# Shaping a nanobody to fit an acyl carrier protein

The target is an acyl carrier protein from Nocardioides, and its binding site mixes two kinds of chemistry. Aromatic rings and other oily side chains sit on short helices and loops, alongside an acidic side chain and polar backbone groups. A binder has to cover the oily surface while leaving those polar groups with partners, whether water or protein.

Our binder is a nanobody, and each step tries replacements on the parent sequence, the best design so far. All structures and binding changes here are computer predictions, with nothing measured. Residues are numbered sequentially along each chain, without an antibody numbering scheme.

Target sequence: MTENGRERIERILVQEWSELLPEATVEPSSNIFALGAHSLMIGRIASRCRARHGIDLEFAAFFELPVIRDLARSAAERAAAS

Starting nanobody: QVQLQESGGGLVQAGGSLRLSCAASGTTSGILAMGWYRQAPGKERELVASISISGRIYYADSVKGRFTISRDNAKNTVYLQMNSLKPEDTAVYYCAVPALIDPALGLFDFYWGQGTQVTVSS

In silico complex, binder last:
Amino acid sequence: MTENGRERIERILVQEWSELLPEATVEPSSNIFALGAHSLMIGRIASRCRARHGIDLEFAAFFELPVIRDLARSAAERAAAS
Amino acid sequence: QVQLQESGGGLVQAGGSLRLSCAASGTTSGILAMGWYRQAPGKERELVASISISGRIYYADSVKGRFTISRDNAKNTVYLQMNSLKPEDTAVYYCAVPALIDPALGLFDFYWGQGTQVTVSS
Repeated sequence: MTENGRERIERILVQEWSELLPEATVEPSSNIFALGAHSLMIGRIASRCRARHGIDLEFAAFFELPVIRDLARSAAERAAAS
Repeated sequence: QVQLQESGGGLVQAGGSLRLSCAASGTTSGILAMGWYRQAPGKERELVASISISGRIYYADSVKGRFTISRDNAKNTVYLQMNSLKPEDTAVYYCAVPALIDPALGLFDFYWGQGTQVTVSS
């Protein structure tokens, strides 16, 4: 079964946020600011996505699209458009 | 530095409506989003609604279809129209604004209003 780019990025974001917020329940529908995200976490997520997964996330995108599923959709669209 | 002034809270019967306002002043050029949180006695503060600079909107599931967030960019003011209010909506409502501290480093912090009480009687 082939996972599409949107679903892959969504799963990665859930995984990476769950690692930084081990006491929270992180889901694709989660809003990262409702979970308590702050600037150092956002920086680490962006860095890990690039280094571990080849996903580029702009800093401003986290504030425009704080729900994980929405950010993943946007990131997949940007990767496809290059 | 961002200063926030809320208004519009009060006492209302279940099923009624209130409109909250929050005006931002000071160094507003670094504002990243604007939103509303609420905290009922004995509970954790929760995000109710937010609006991004480009106008993208988020609502908590508990308020979808009843609350509407909007913003007047020229006045740096965010509004929360609260319809079909329920006793469970009783809380102190806080305006919150993430804003850049250092644009070069991408550092931000949240600025908070003092809060406005909303009480919904059955």

In the starting model, the nanobody's CDR2 loop meets target N31, E64, L65 and V67. CDR3 lies against target F33, H38, S39, I42 and F63, with CDR1 also reaching F63.

## 1. What do three replacements in CDR2 do?

With S50E, S52T and Y58R, computed binding goes down sharply. In the parent, binder S50 grazes target N31, S52 hydrogen-bonds to target E64, and Y58 rests on target N31 and V67. The variant has no reliable pose, so we cannot trace which contact suffers.

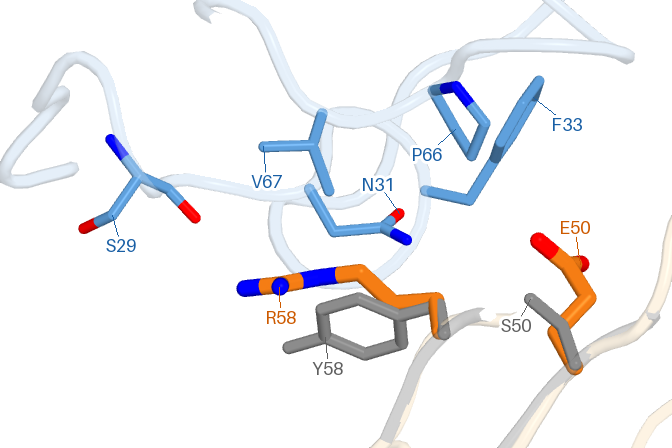
Y58R and S50E on the parent's pose near target N31, P66 and V67, with old side chains gray, new ones orange and target residues blue. Throughout, dashed lines are the polar contacts of just the one model drawn; the text goes by what most predictions agree on, which may be fewer bonds.

## 2. How do valine at 53 and asparagine at 107 fare?

I53V and L107N leave computed binding about level. In CDR2, V53 makes a backbone hydrogen bond to target E64, which I53 only grazed. CDR3 position 107 stays peripheral, shifting from target S39 to F59. Binder A33 gains target F63, while Y58 loses target V67 and F108 loses target H38, so the changes may cancel. The parent stays.

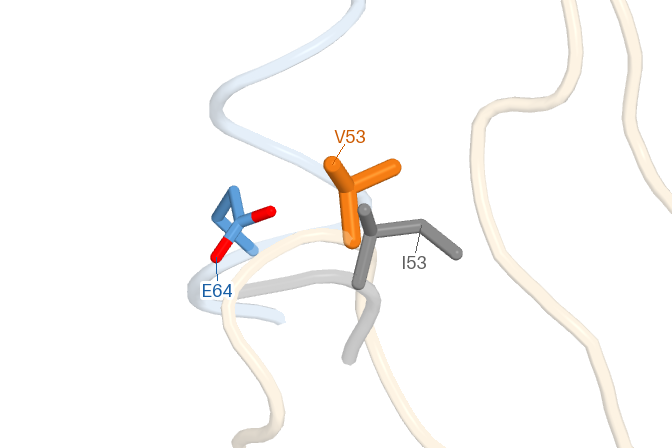
I53V beside target E64.

## 3. What if CDR3's glycine becomes arginine?

G106R makes computed binding go up. The glycine only brushes target S39 and F59, whereas arginine packs against F59. Its long chain and flat, charged tip both suit an aromatic ring, which probably explains the gain. R106 joins the parent sequence.

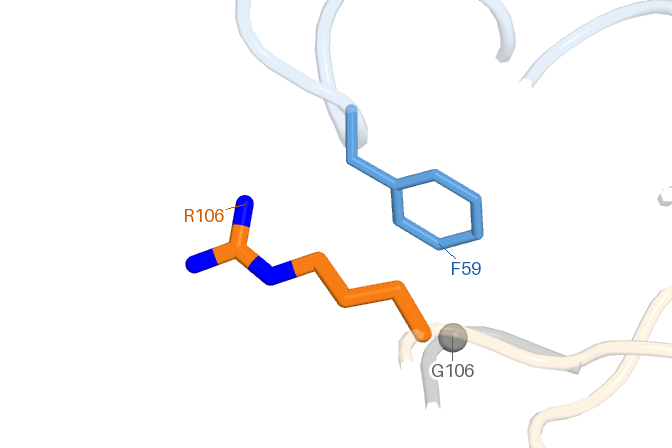
G106R next to target F59.

## 4. Does the hydroxyl at 54 matter?

Computed binding goes down with S54G. This CDR2 serine hydrogen-bonds to target E64 through both backbone and side chain, and glycine keeps only the backbone bond. A hydroxyl is a good donor for a carboxylate, so its loss is the likely cost. The serine is kept.

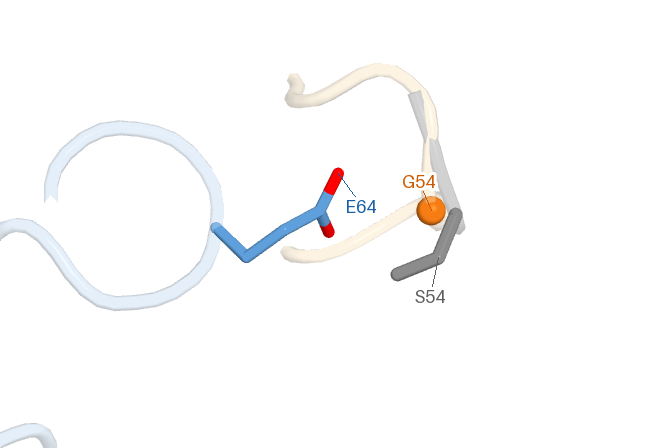
S54G beside target E64.

## 5. What does a hydroxyl do at 110?

F110Y barely moves computed binding. Either CDR3 ring lies against target F33, and the added hydroxyl shows no new hydrogen bond in this model. The parent keeps F110.

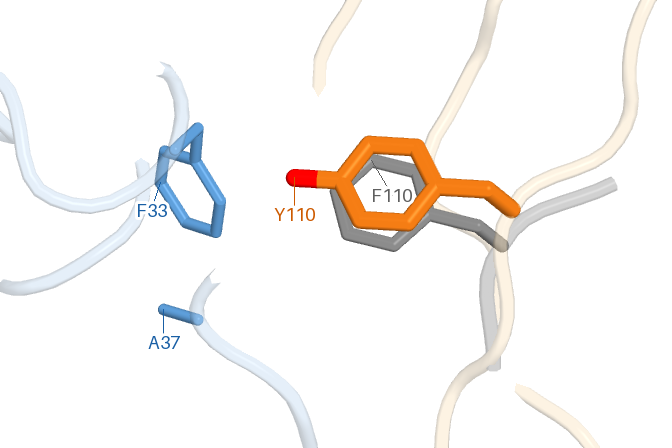
F110Y with target F33 and A37.

## 6. How do three nonpolar replacements fare together?

L32M, P98V and R106L send computed binding far down. In the parent, CDR1's L32 contacts target F59 and F63, while CDR3's P98 covers F63 and R106 covers F59. The variant cannot be placed with confidence. Oily side chains alone evidently do not guarantee a fit, and all three are dropped.

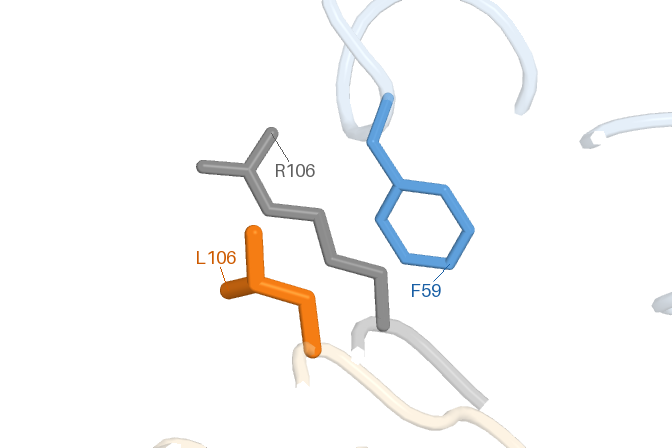
R106L on the parent's pose, near target F59.

## 7. What happens when the positive charges are rearranged?

Computed binding goes down steeply with S52R, R56K and R106G, and no dependable pose emerges. The replacements remove the binder serine that bonds to target E64 and the arginines lying on target L65 and F59. Arginine at 52 could complement E64's charge but may be too long, though this step cannot separate the effects.

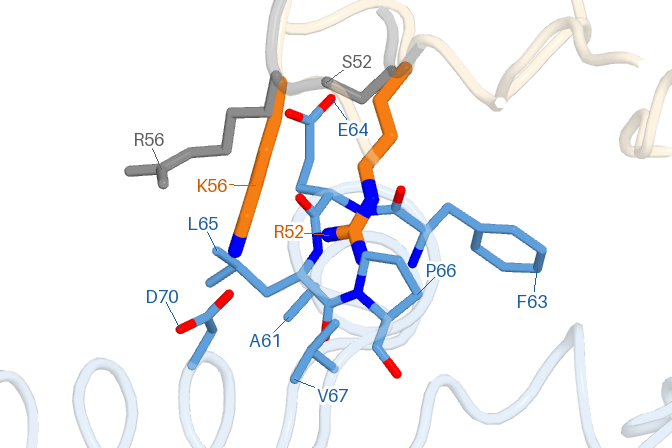
S52R and R56K on the parent's pose, near target F63, E64 and L65.

## 8. What does arginine at 58 do alone?

Y58R takes computed binding far down, leaving the pose uncertain. The CDR2 tyrosine lays a broad ring over target N31 and V67, which a flexible, charged chain probably cannot match. This replacement could be enough to explain step 1. Y58 stays.

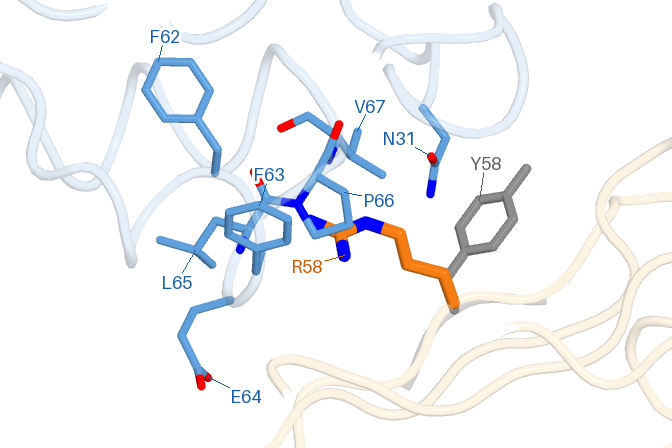
Y58R on the parent's pose, near target N31 and V67.

## 9. How do replacements at 57, 98 and 110 combine?

With I57T, P98I and F110Y, computed binding goes up. CDR2 position 57 has no lasting target contact either way. In CDR3, proline 98 touched target F63, but isoleucine spans F33 and F63. Binder Y110 keeps target F33, adds target A37 and hydrogen-bonds to its backbone. The nanobody's framework Y37 also bonds to target F33's backbone.

Since F110Y alone changed little, its hydroxyl may need the new surroundings, but no single replacement can take the credit. All three carry forward.

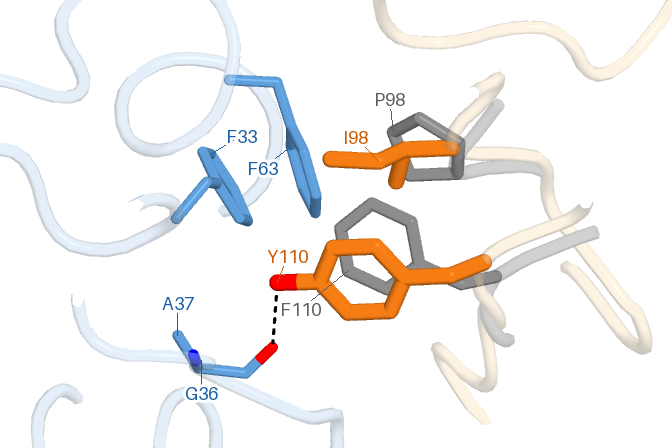
F110Y and P98I with target F33, A37 and F63.

## 10. What follows from changing 53, 107 and 108?

I53Y, L107T and F108M bring computed binding down heavily. Binder F108 contacts target F33, H38, S39, I42, F59 and F63, with a backbone hydrogen bond to S39. Methionine retains only the packing against H38, S39 and F63, making the missing ring the main suspect. However, binder Y53 also loses the backbone bond to target E64, and Y110 no longer packs against target A37. Position 107 stays marginal, and the parent stands.

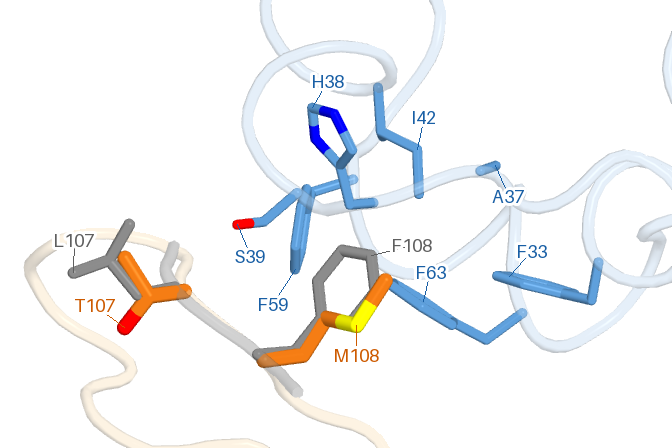
F108M and L107T with target F33, H38, S39, I42, F59 and F63.

## 11. How do leucine at 98 and tryptophan at 110 compare?

Computed binding goes down a long way with I98L and Y110W. Binder L98 still touches target F33 and F63. W110 keeps target F33 but loses both the packing and the hydrogen bond with target A37, plausibly because it lacks tyrosine's hydroxyl. Leucine's different branching may also matter. Neither is kept.

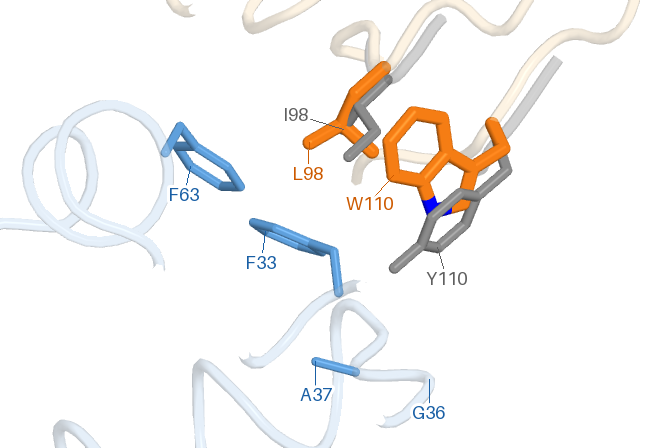
Y110W and I98L with target F33, A37 and F63.

## 12. What does a ring do at 100?

L100F leaves computed binding essentially unchanged. Both side chains pack against target F59 from CDR3, suggesting that either oily shape serves. The parent retains leucine.

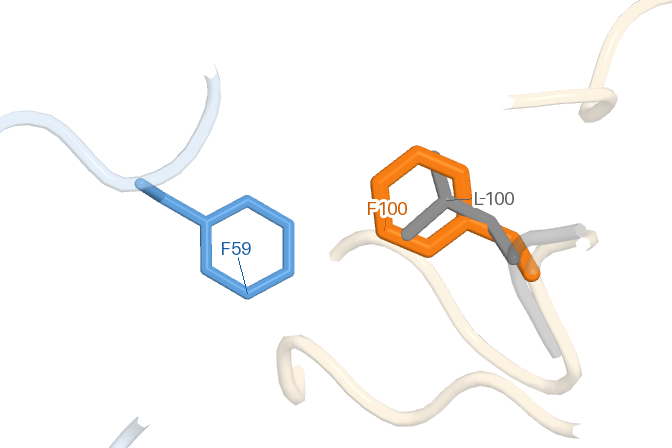
L100F beside target F59.

## 13. What about glycine at 52 with phenylalanine at 107?

S52G and L107F push computed binding down sharply. Binder G52 loses serine's hydrogen bond and only skims target F63 and E64. F107, like leucine, hardly reaches target S39, and binder L32 picks up target F59. The missing hydroxyl is the likelier cause, and the pair is discarded.

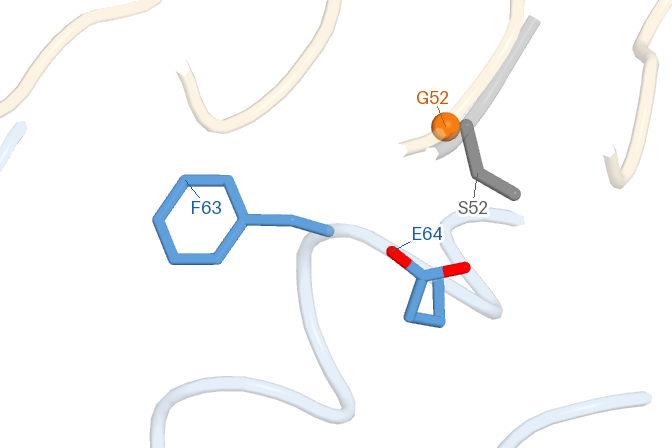
S52G near target F63 and E64.

## 14. Does branching matter at 32?

With L32I, computed binding goes down. Both CDR1 side chains contact target F63, but binder S54 loses its backbone hydrogen bond to target E64. Branching closer to the backbone may nudge the neighboring loop. Leucine remains.

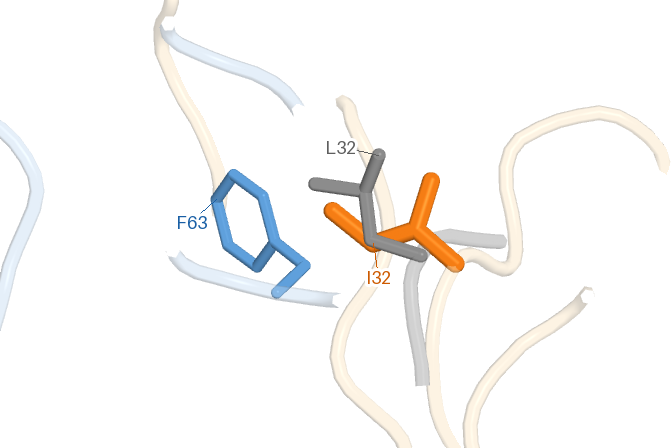
L32I against target F63.

## 15. What if 106 and 110 return to their starting residues?

R106G and Y110F drive computed binding far down. Binder G106 only brushes target S39 and F59, and F110 scarcely meets target F33 and A37. The hydrogen bonds from binder Y110 and Y37 to the target's backbone both disappear. The reversions share the blame, and the parent keeps R106 and Y110.

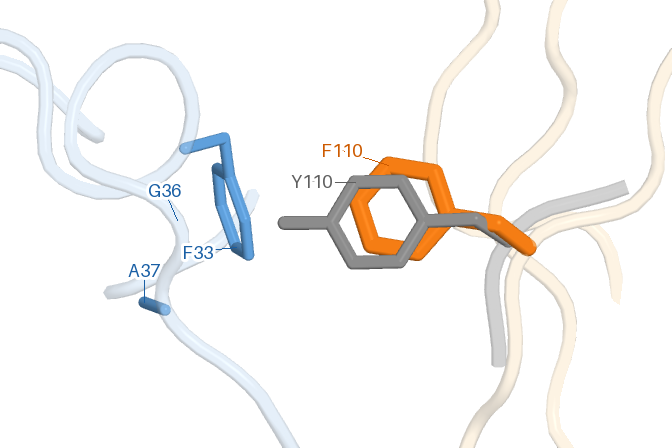
Y110F near target F33, G36 and A37.

## 16. How do tyrosine, lysine and asparagine fare at 32, 52 and 107?

Computed binding goes down steeply with L32Y, S52K and L107N, and the model finds no convincing pose. Binder L32 had covered target F63, and S52 had bonded to target E64, so larger residues may crowd these adjacent spots. Peripheral L107N, tolerated in step 2, is a weaker suspect. None carries forward.

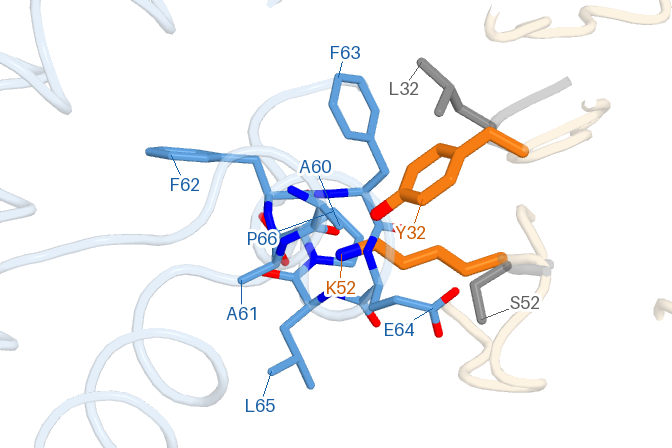
S52K and L32Y on the parent's pose, near target F63 and E64.

## 17. What do longer side chains do at 33 and 53?

A33L and I53R make computed binding go up. CDR1's alanine had no stable contact, whereas leucine reaches target F33, although binder Y110 gives up that ring. Binder R53 keeps isoleucine's backbone bond to target E64. Added oily packing or a positive charge near the glutamate could each help, but no salt bridge appears and neither replacement is tested alone. Both enter the parent sequence.

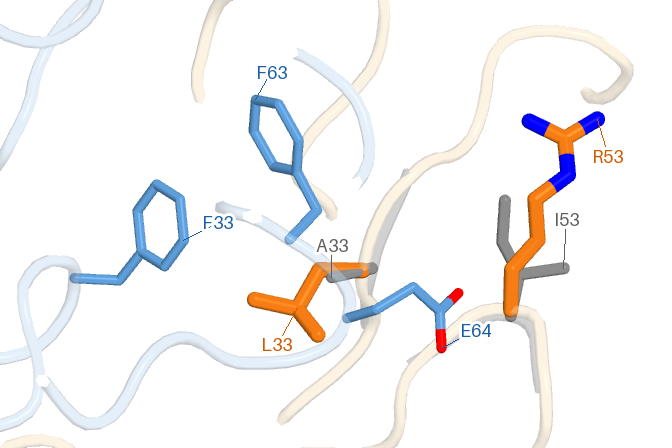
I53R and A33L with target F33, F63 and E64.

## 18. What does tryptophan do at 32 and 52?

L32W and S52W take computed binding far down, with no trustworthy pose. Bulky rings replace the binder's leucine on target F63 and its serine bonded to target E64. Crowding is a plausible explanation, and the parent is unchanged.

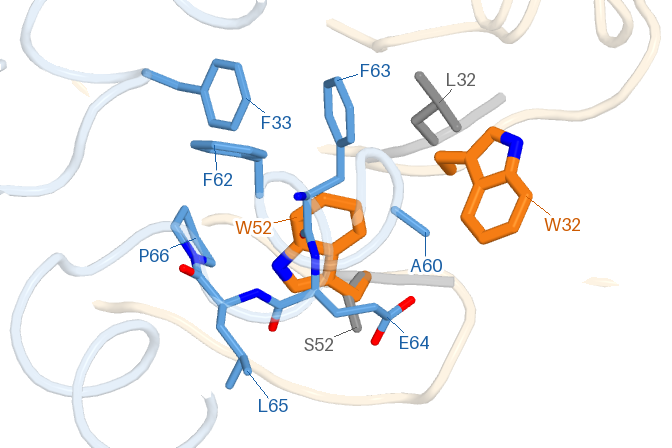
S52W and L32W on the parent's pose, near target F63 and E64.

## 19. How does serine fare at 32?

L32S sends computed binding down sharply. The small, polar side chain hardly touches target F63, which leucine covered. New contacts appear, from binder L33 to target P66, binder S50 to target N31 and binder L100 to target F63, but they apparently cannot compensate. L32 stays.

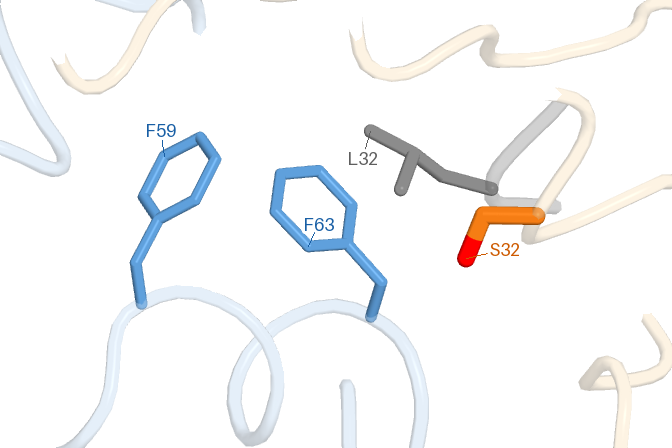
L32S near target F59 and F63.

## What does this target want from a binder?

The best design comes from step 17 and carries A33L, I53R, I57T, P98I, G106R and F110Y. Its computed binding is far above the starting nanobody's, and its interface is predicted with confidence.

Final nanobody: QVQLQESGGGLVQAGGSLRLSCAASGTTSGILLMGWYRQAPGKERELVASISRSGRTYYADSVKGRFTISRDNAKNTVYLQMNSLKPEDTAVYYCAVIALIDPALRLFDYYWGQGTQVTVSS

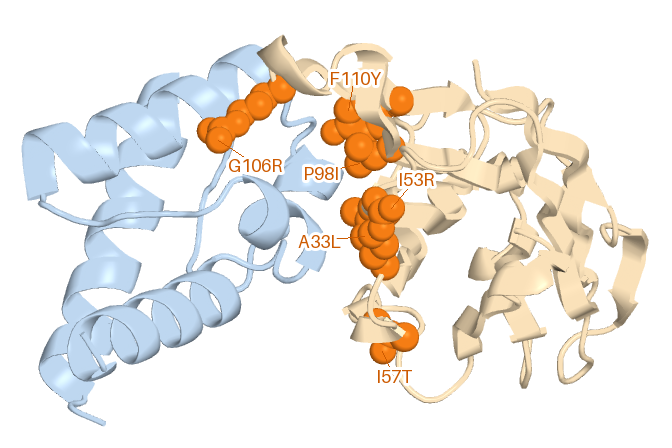
The final complex, with the target pale blue, the binder pale orange and side chains that differ from the start as orange spheres.

The predictions favor closely fitted cover for the target's F33, F59 and F63. On the binder, that means leucine at 32, phenylalanine at 108 and arginine at 106, with leucine or phenylalanine at 100. Leucine at 33 and isoleucine at 98 fit the pattern, though each arrived with other replacements.

For the polar groups, the predictions favor well-placed hydroxyls. Binder S52 and S54 bond to target E64, supported by the backbone at 53, while binder Y37 and Y110 reach the backbone of target F33 and A37. Binder Y58 supplies a ring over target N31 and V67.

The models argue against arginine at binder position 58, glycine at 54, and isoleucine or serine at 32. Bulky residues at 32 or 52 and the loss of the ring at 108 also look costly, although that evidence comes only from combined replacements.